Student: The target is an IrrE N-terminal-like domain-containing protein from Weeksellaceae.

Target sequence: MKVNTIKIPIYHGELTMILCENWKEVNEKYSMEISDSSDGVVFTPEKEDGYSEYVVAFNRPPKGFVIAHECVHLVNHIFSDRGIRPDIFNDEPQAYLTGFFFQEIEKFLAN

Starting minibinder: QTLEELAEEALEEFLRELEEVPPGQSAAFFASMAQRNRERTAGLSEEERREFSAQFLERMMAAFAANQ

The predicted pose of the binder on its target:
Amino acid sequence: MKVNTIKIPIYHGELTMILCENWKEVNEKYSMEISDSSDGVVFTPEKEDGYSEYVVAFNRPPKGFVIAHECVHLVNHIFSDRGIRPDIFNDEPQAYLTGFFFQEIEKFLAN
Amino acid sequence: QTLEELAEEALEEFLRELEEVPPGQSAAFFASMAQRNRERTAGLSEEERREFSAQFLERMMAAFAANQ
Repeated sequence: MKVNTIKIPIYHGELTMILCENWKEVNEKYSMEISDSSDGVVFTPEKEDGYSEYVVAFNRPPKGFVIAHECVHLVNHIFSDRGIRPDIFNDEPQAYLTGFFFQEIEKFLAN
Repeated sequence: QTLEELAEEALEEFLRELEEVPPGQSAAFFASMAQRNRERTAGLSEEERREFSAQFLERMMAAFAANQ
């Protein structure tokens, strides 16, 4: 299982990126029930300390549309947690952040 | 032209161009698409722009799911 964690720009929290061979390891580590039919997933692990961790995971190297799909979910999660109305594709700063996560995931997958 | 039709046109443009974005340029591309969306909705009310945004996002996510 390939894993890397980065700090989220602007907002408190971390993004953990995962590339695994199957969902078993992720499901066991995070107590999740990710379906074998899923190609990618974004979720927020339960935390007691209020620190925000976001996980984006793939069970095989994803294509660009799969990456973009998860980046939108990621930004929606980040903003929903903070009570911010998402306007990802009409607000240039939000769109830039979404594309930034796309770039970081691409970089993670290429290493 | 309805808001739904406008959102569909904007989505087709986005999807077509996303496949051609060079590595490392996605943040700028996403930002430019948001700028274009603001320009194409500039004559609309704030409520209409919010509806366009919701429709664009919903349609985009459905298109991404169909291309898994």

Tutor: All structures and binding outcomes here are model predictions rather than measurements.

Student: What does valine in place of the binder's Phe30 do?

Tutor: That candidate is far less likely to bind, by the model. Phe30, on the second helix, lies against the target's Phe89, Ala95, Thr98, Gly99 and Phe102. The mutant has no reliable predicted placement; valine is probably too short to cover that surface.

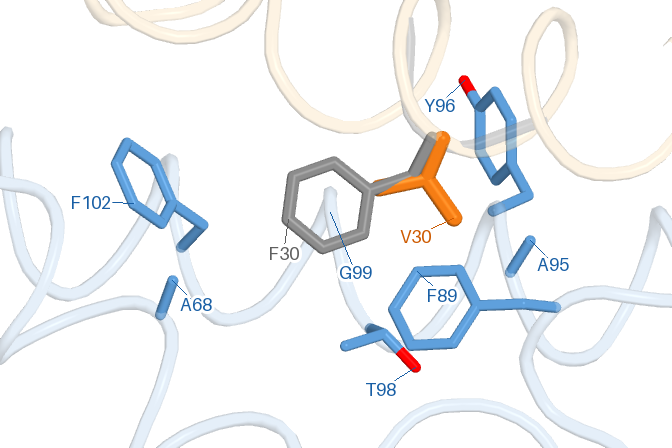
Valine (orange) in place of Phe30 (gray), overlaid on the parent's pose near target residues (blue) including Phe89, Ala95 and Phe102. The close-ups each come from a single predicted structure, whose polar contacts are dashed; the text goes by what most predictions agree on, which may be fewer bonds.

Student: And valine in place of Ala34?

Tutor: Binding becomes far less likely, by the model, and the pose is uncertain. Ala34, a turn further along, sits against the target's Phe89, Asn90 and Glu92, where a branched side chain may not fit.

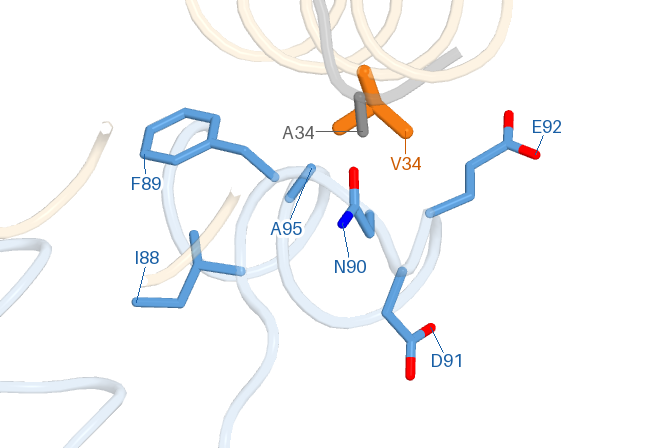
Valine in place of Ala34, with the target's Phe89, Asn90 and Glu92.

Student: What about methionine in place of Phe30?

Tutor: This too is much less likely to bind, by the model, with no dependable pose. Methionine is long and hydrophobic, so its sharing valine's result suggests that the flat aromatic ring matters.

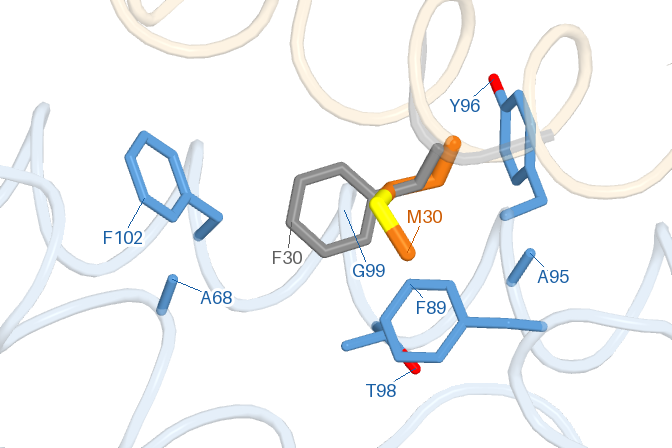
Methionine in place of Phe30, overlaid on the parent's pose near the target's Phe89, Ala95 and Phe102.

Student: Glycine in place of Phe56?

Tutor: The model makes it far more likely to bind, and it becomes the parent. Phe56, on the third helix, rests against the target's Phe89, which glycine only grazes. The binder's Ala10 and Asn37 now lie against that ring, while its Phe14, Phe30 and Ala34 lose touch with it. Binder Arg38 gains a backbone hydrogen bond to target Asn90. Removing bulk may let the protruding Phe89 settle better among the helices.

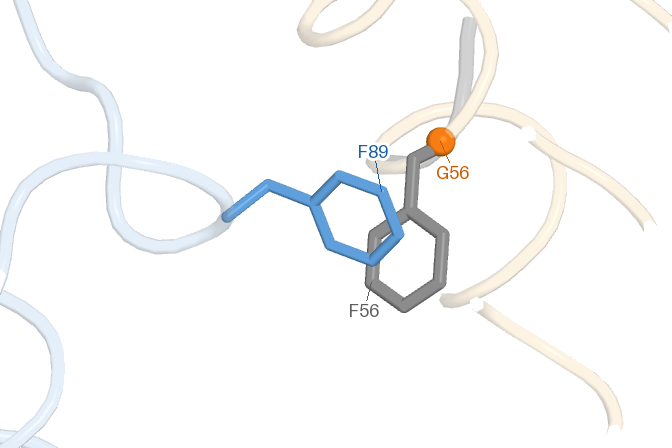
Glycine in place of Phe56, beside the target's Phe89.

Student: Leucine in place of Phe64?

Tutor: This candidate is more likely to bind, by the model, and is the new parent, keeping Gly56. Leucine, late in the third helix, touches the same target residues as phenylalanine: Phe65, Ala68 and His69. Binder Met33 also gains contact with target Ile88. Leucine may simply fit better, though the contacts don't show why.

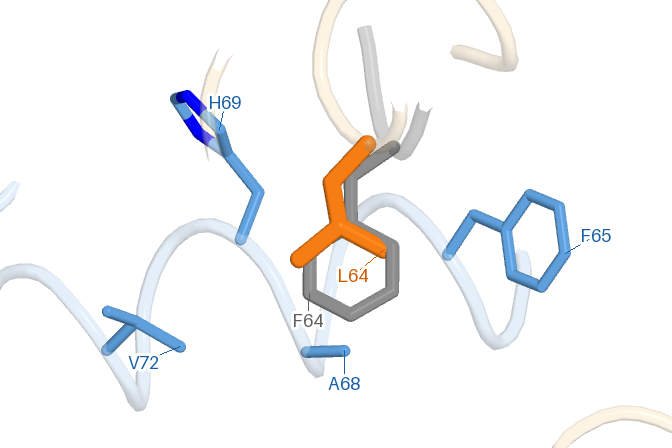
Leucine in place of Phe64, with the target's Phe65, Ala68 and His69.

Student: How does asparagine in place of Ala34 fare?

Tutor: It is far less likely to bind than the parent, by the model, and cannot be placed with confidence. Alanine now nestles against the target's Asn90 and Glu92, perhaps too closely to admit a larger, polar group.

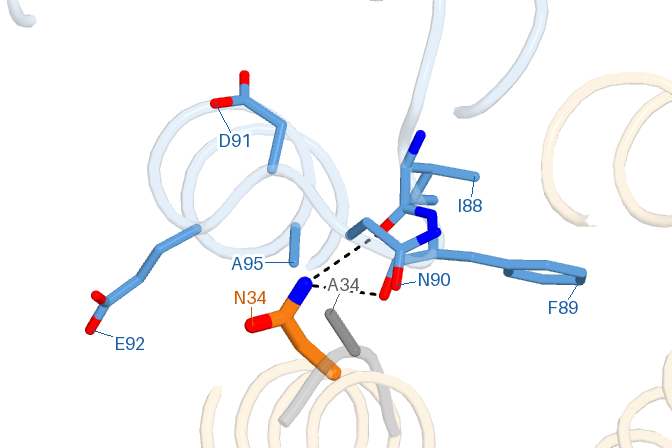
Asparagine in place of Ala34, near the target's Asn90, Asp91 and Glu92.

Student: Tyrosine in place of Leu18?

Tutor: By the model, it is much less likely to bind. Leu18, on the first helix, touches the target's Phe65. Tyrosine keeps that contact, reaches the target's Gly64, Ala68 and Phe102, and hydrogen-bonds to the backbone of Gly64 and Phe65. But the binder's Ala27, Met33 and Arg50 lose the target's Phe100, Ile88 and Arg85, respectively, so the larger ring may shift the whole binder.

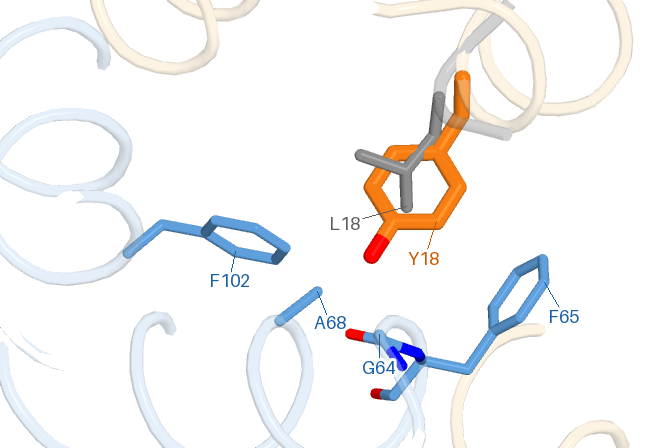
Tyrosine in place of Leu18, with the target's Gly64, Phe65, Ala68 and Phe102.

Student: And histidine in place of Met60?

Tutor: The model finds binding far less likely and offers no trustworthy pose. In the parent, Met60 on the third helix meets the target's Ile88 and Phe89. A rigid, polar ring probably suits these greasy neighbours less well than a flexible, nonpolar chain.

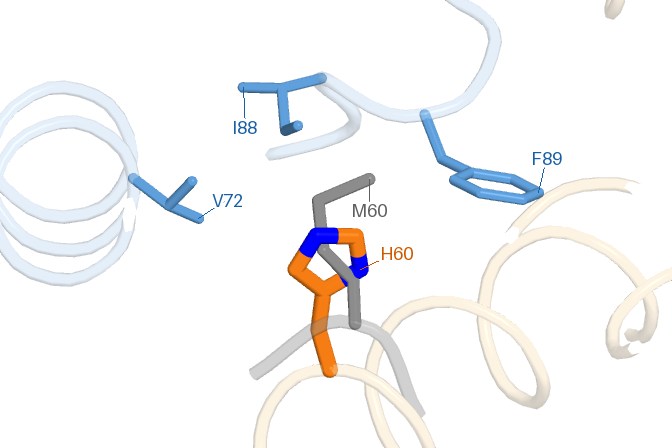
Histidine in place of Met60, overlaid on the parent's pose near the target's Val72, Ile88 and Phe89.

Student: Glutamine in place of Leu18?

Tutor: That is also far less likely to bind, by the model, and its placement is unresolved. Glutamine brings an amide to where leucine meets the target's Phe65. Taken with tyrosine, this suggests a preference for a medium-sized, wholly nonpolar side chain.

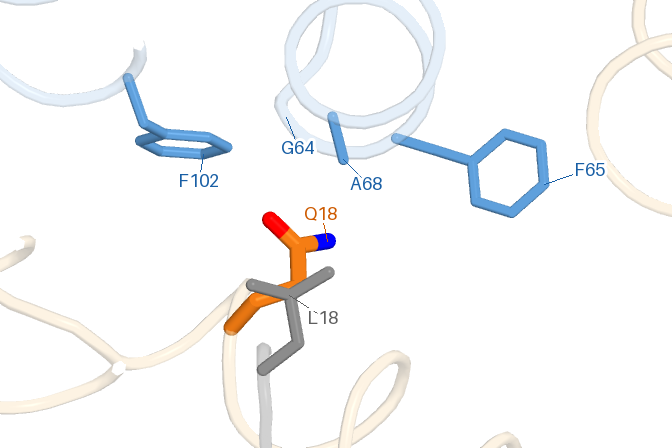
Glutamine in place of Leu18, near the target's Phe65, Ala68 and Phe102.

Student: What happens with arginine in place of Leu64?

Tutor: The candidate is far less likely to bind, by the model. Arginine forms salt bridges with the target's Asp39 and Glu70 and a hydrogen bond to its His69, but gives up leucine's contact with Ala68. The binder's Leu18 and Glu19 also leave target Phe65, and its Ala10 leaves target Phe89. The charge pairs apparently cannot repay the lost packing.

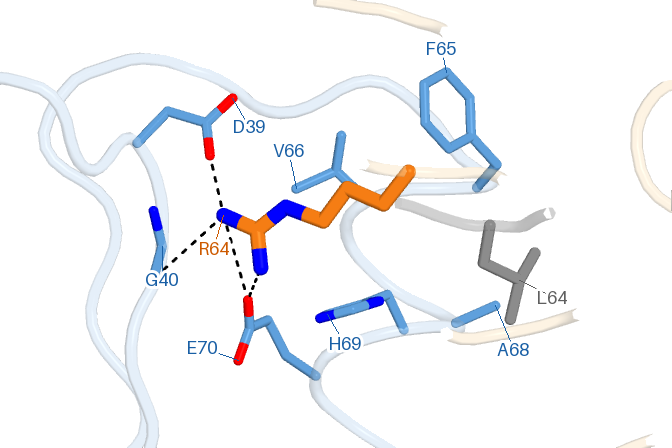
Arginine in place of Leu64, with the target's Asp39, Phe65, His69 and Glu70.

Student: Valine in place of Leu64?

Tutor: Binding is again much less likely, by the model. Valine keeps the target's Phe65 and His69 but misses Ala68, and the binder's Ala10, Leu18 and Glu19 lose the same contacts as with arginine. Reaching Ala68, as leucine and phenylalanine do, may help seat the first helix.

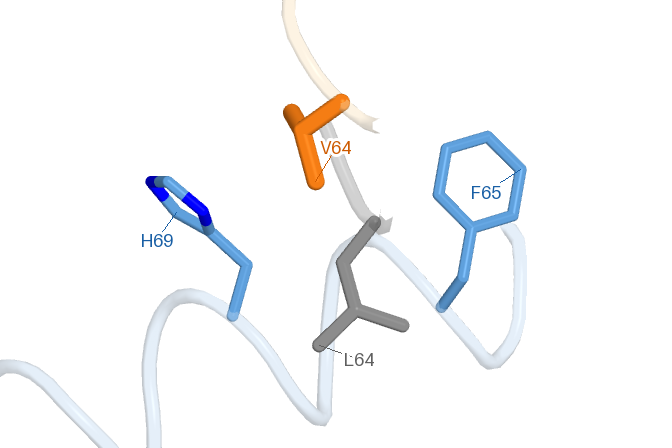
Valine in place of Leu64, with the parent overlaid on the new pose beside the target's Phe65 and His69.

Student: Serine in place of Ala34?

Tutor: By the model, this one is far less likely to bind. Serine hydrogen-bonds to the backbone of the target's Asp91 and Glu92, but no longer rests against Asn90, and binder Met33 loses target Ile88. The hydroxyl may cost more to strip of water than its bonds return.

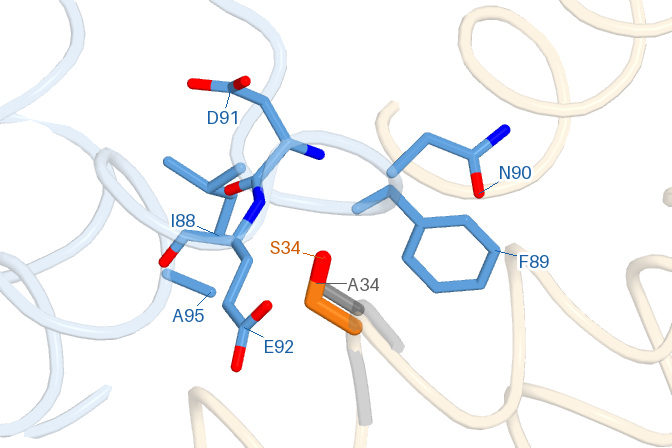
Serine in place of Ala34, near the target's Asn90, Asp91 and Glu92.

Student: And valine in place of Ala34, now on the parent with Gly56 and Leu64?

Tutor: It is less likely to bind, by the model, though the drop is milder than before. Valine keeps the target's Asn90 and Glu92 and adds Asp91. However, the binder's Ala27 and Ala31 lose target Phe100 and Tyr96, and its Arg38 loses the backbone bond to Asn90. The extra bulk may lever the second helix away.

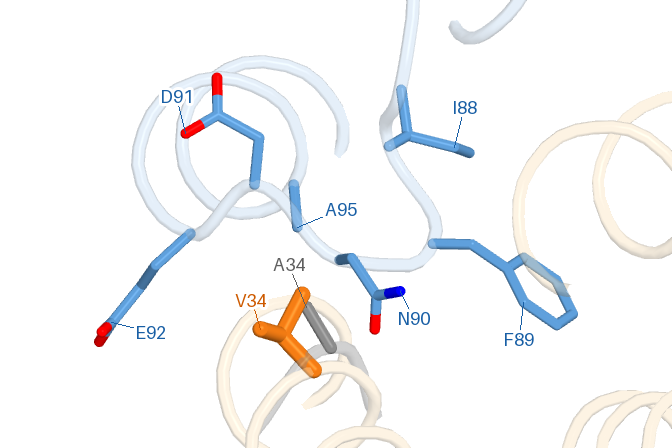
Valine in place of Ala34, with the target's Asn90, Asp91 and Glu92.

Student: Threonine in place of Ala34?

Tutor: The model rates it far less likely to bind. Threonine retains alanine's contacts with the target's Asn90 and Glu92, yet the binder's Ala27 and Ala31 suffer the same losses as with valine, and its Met33 leaves target Ile88. Threonine seems to combine valine's branching with serine's polarity.

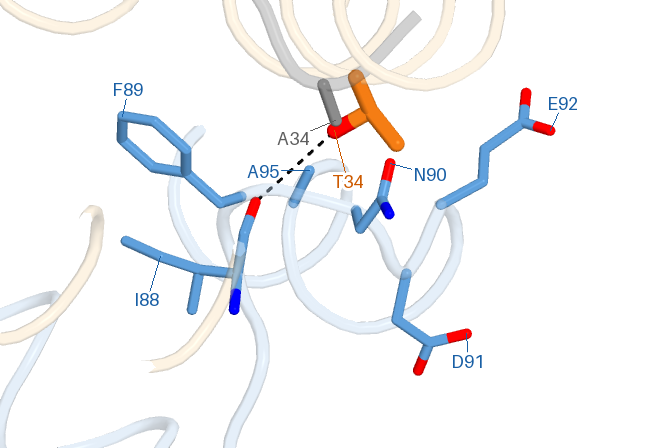
Threonine in place of Ala34, near the target's Asn90 and Glu92.

Student: What about glutamine in place of Ala27?

Tutor: It is much less likely to bind, by the model. Ala27, early in the second helix, lies against the target's Tyr96, Gly99 and Phe100, with a backbone hydrogen bond to Gln103. Glutamine keeps all this and hydrogen-bonds to Tyr96, while binder Ala31 loses that tyrosine. Crowding is possible, but the contacts hardly explain so large a drop.

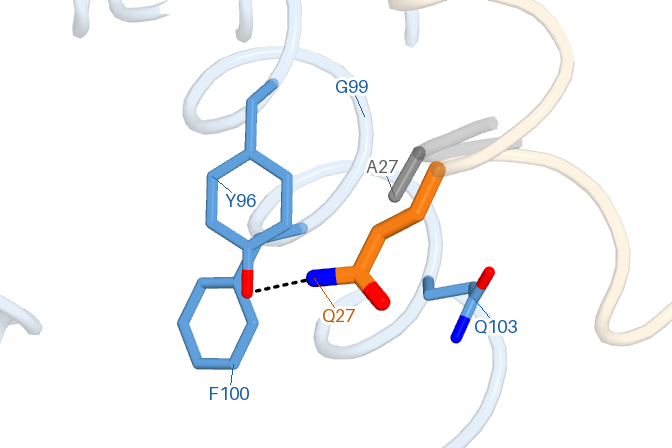
Glutamine in place of Ala27, with the target's Tyr96, Gly99, Phe100 and Gln103.

Student: Leucine in place of Ala27?

Tutor: That candidate is less likely to bind, by the model. Leucine keeps the target's Tyr96 and Phe100 and the backbone bond to Gln103, but both it and binder Ser26 lose target Gly99. Glycine lets helices approach closely, which probably favors alanine over either larger residue.

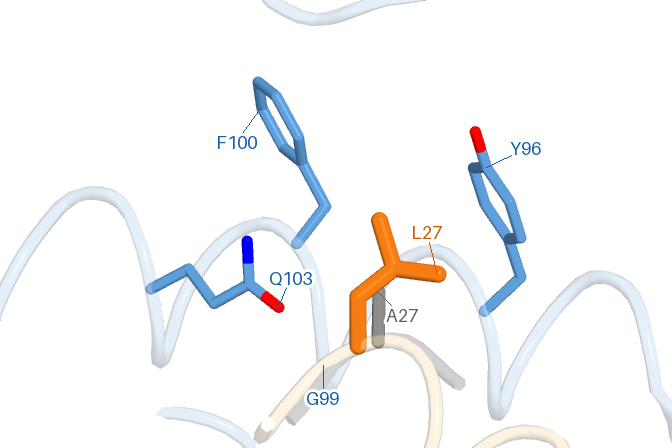
Leucine in place of Ala27, with the target's Tyr96, Gly99, Phe100 and Gln103.

Student: Which design comes out best?

Tutor: The one with glycine in place of Phe56 and leucine in place of Phe64. By the model, it is far more likely to bind than the starting design, and its interface is confidently predicted.

Final sequence: QTLEELAEEALEEFLRELEEVPPGQSAAFFASMAQRNRERTAGLSEEERREFSAQGLERMMAALAANQ

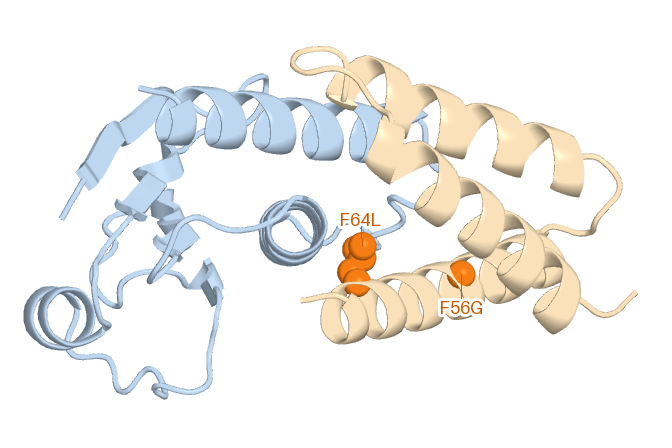
The final complex, with the target pale blue, the binder pale orange and the mutated positions 56 and 64 as orange spheres.

Student: So what does this target want from a binder?

Tutor: The predictions favor close, mostly nonpolar packing. Around the target's Ile88 and Phe89, that means flexible methionine at binder position 60 and room left by glycine at 56. At the target's Phe65, they favor leucine at binder positions 18 and 64, the latter also reaching target Ala68 and His69.

Along the binder's second helix, they favor aromatic Phe30 over the target's Ala95, Thr98 and Gly99. On either side they favor alanine: at 27 against target Tyr96, Gly99 and Phe100, and at 34 against target Asn90 and Glu92.

They argue against enlarging those alanines, replacing the ring at 30 with a nonaromatic chain, or shortening Leu64. They also disfavor polar or charged groups at these packed positions, where every candidate whose new side chain adds hydrogen bonds or salt bridges is predicted to be less likely to bind.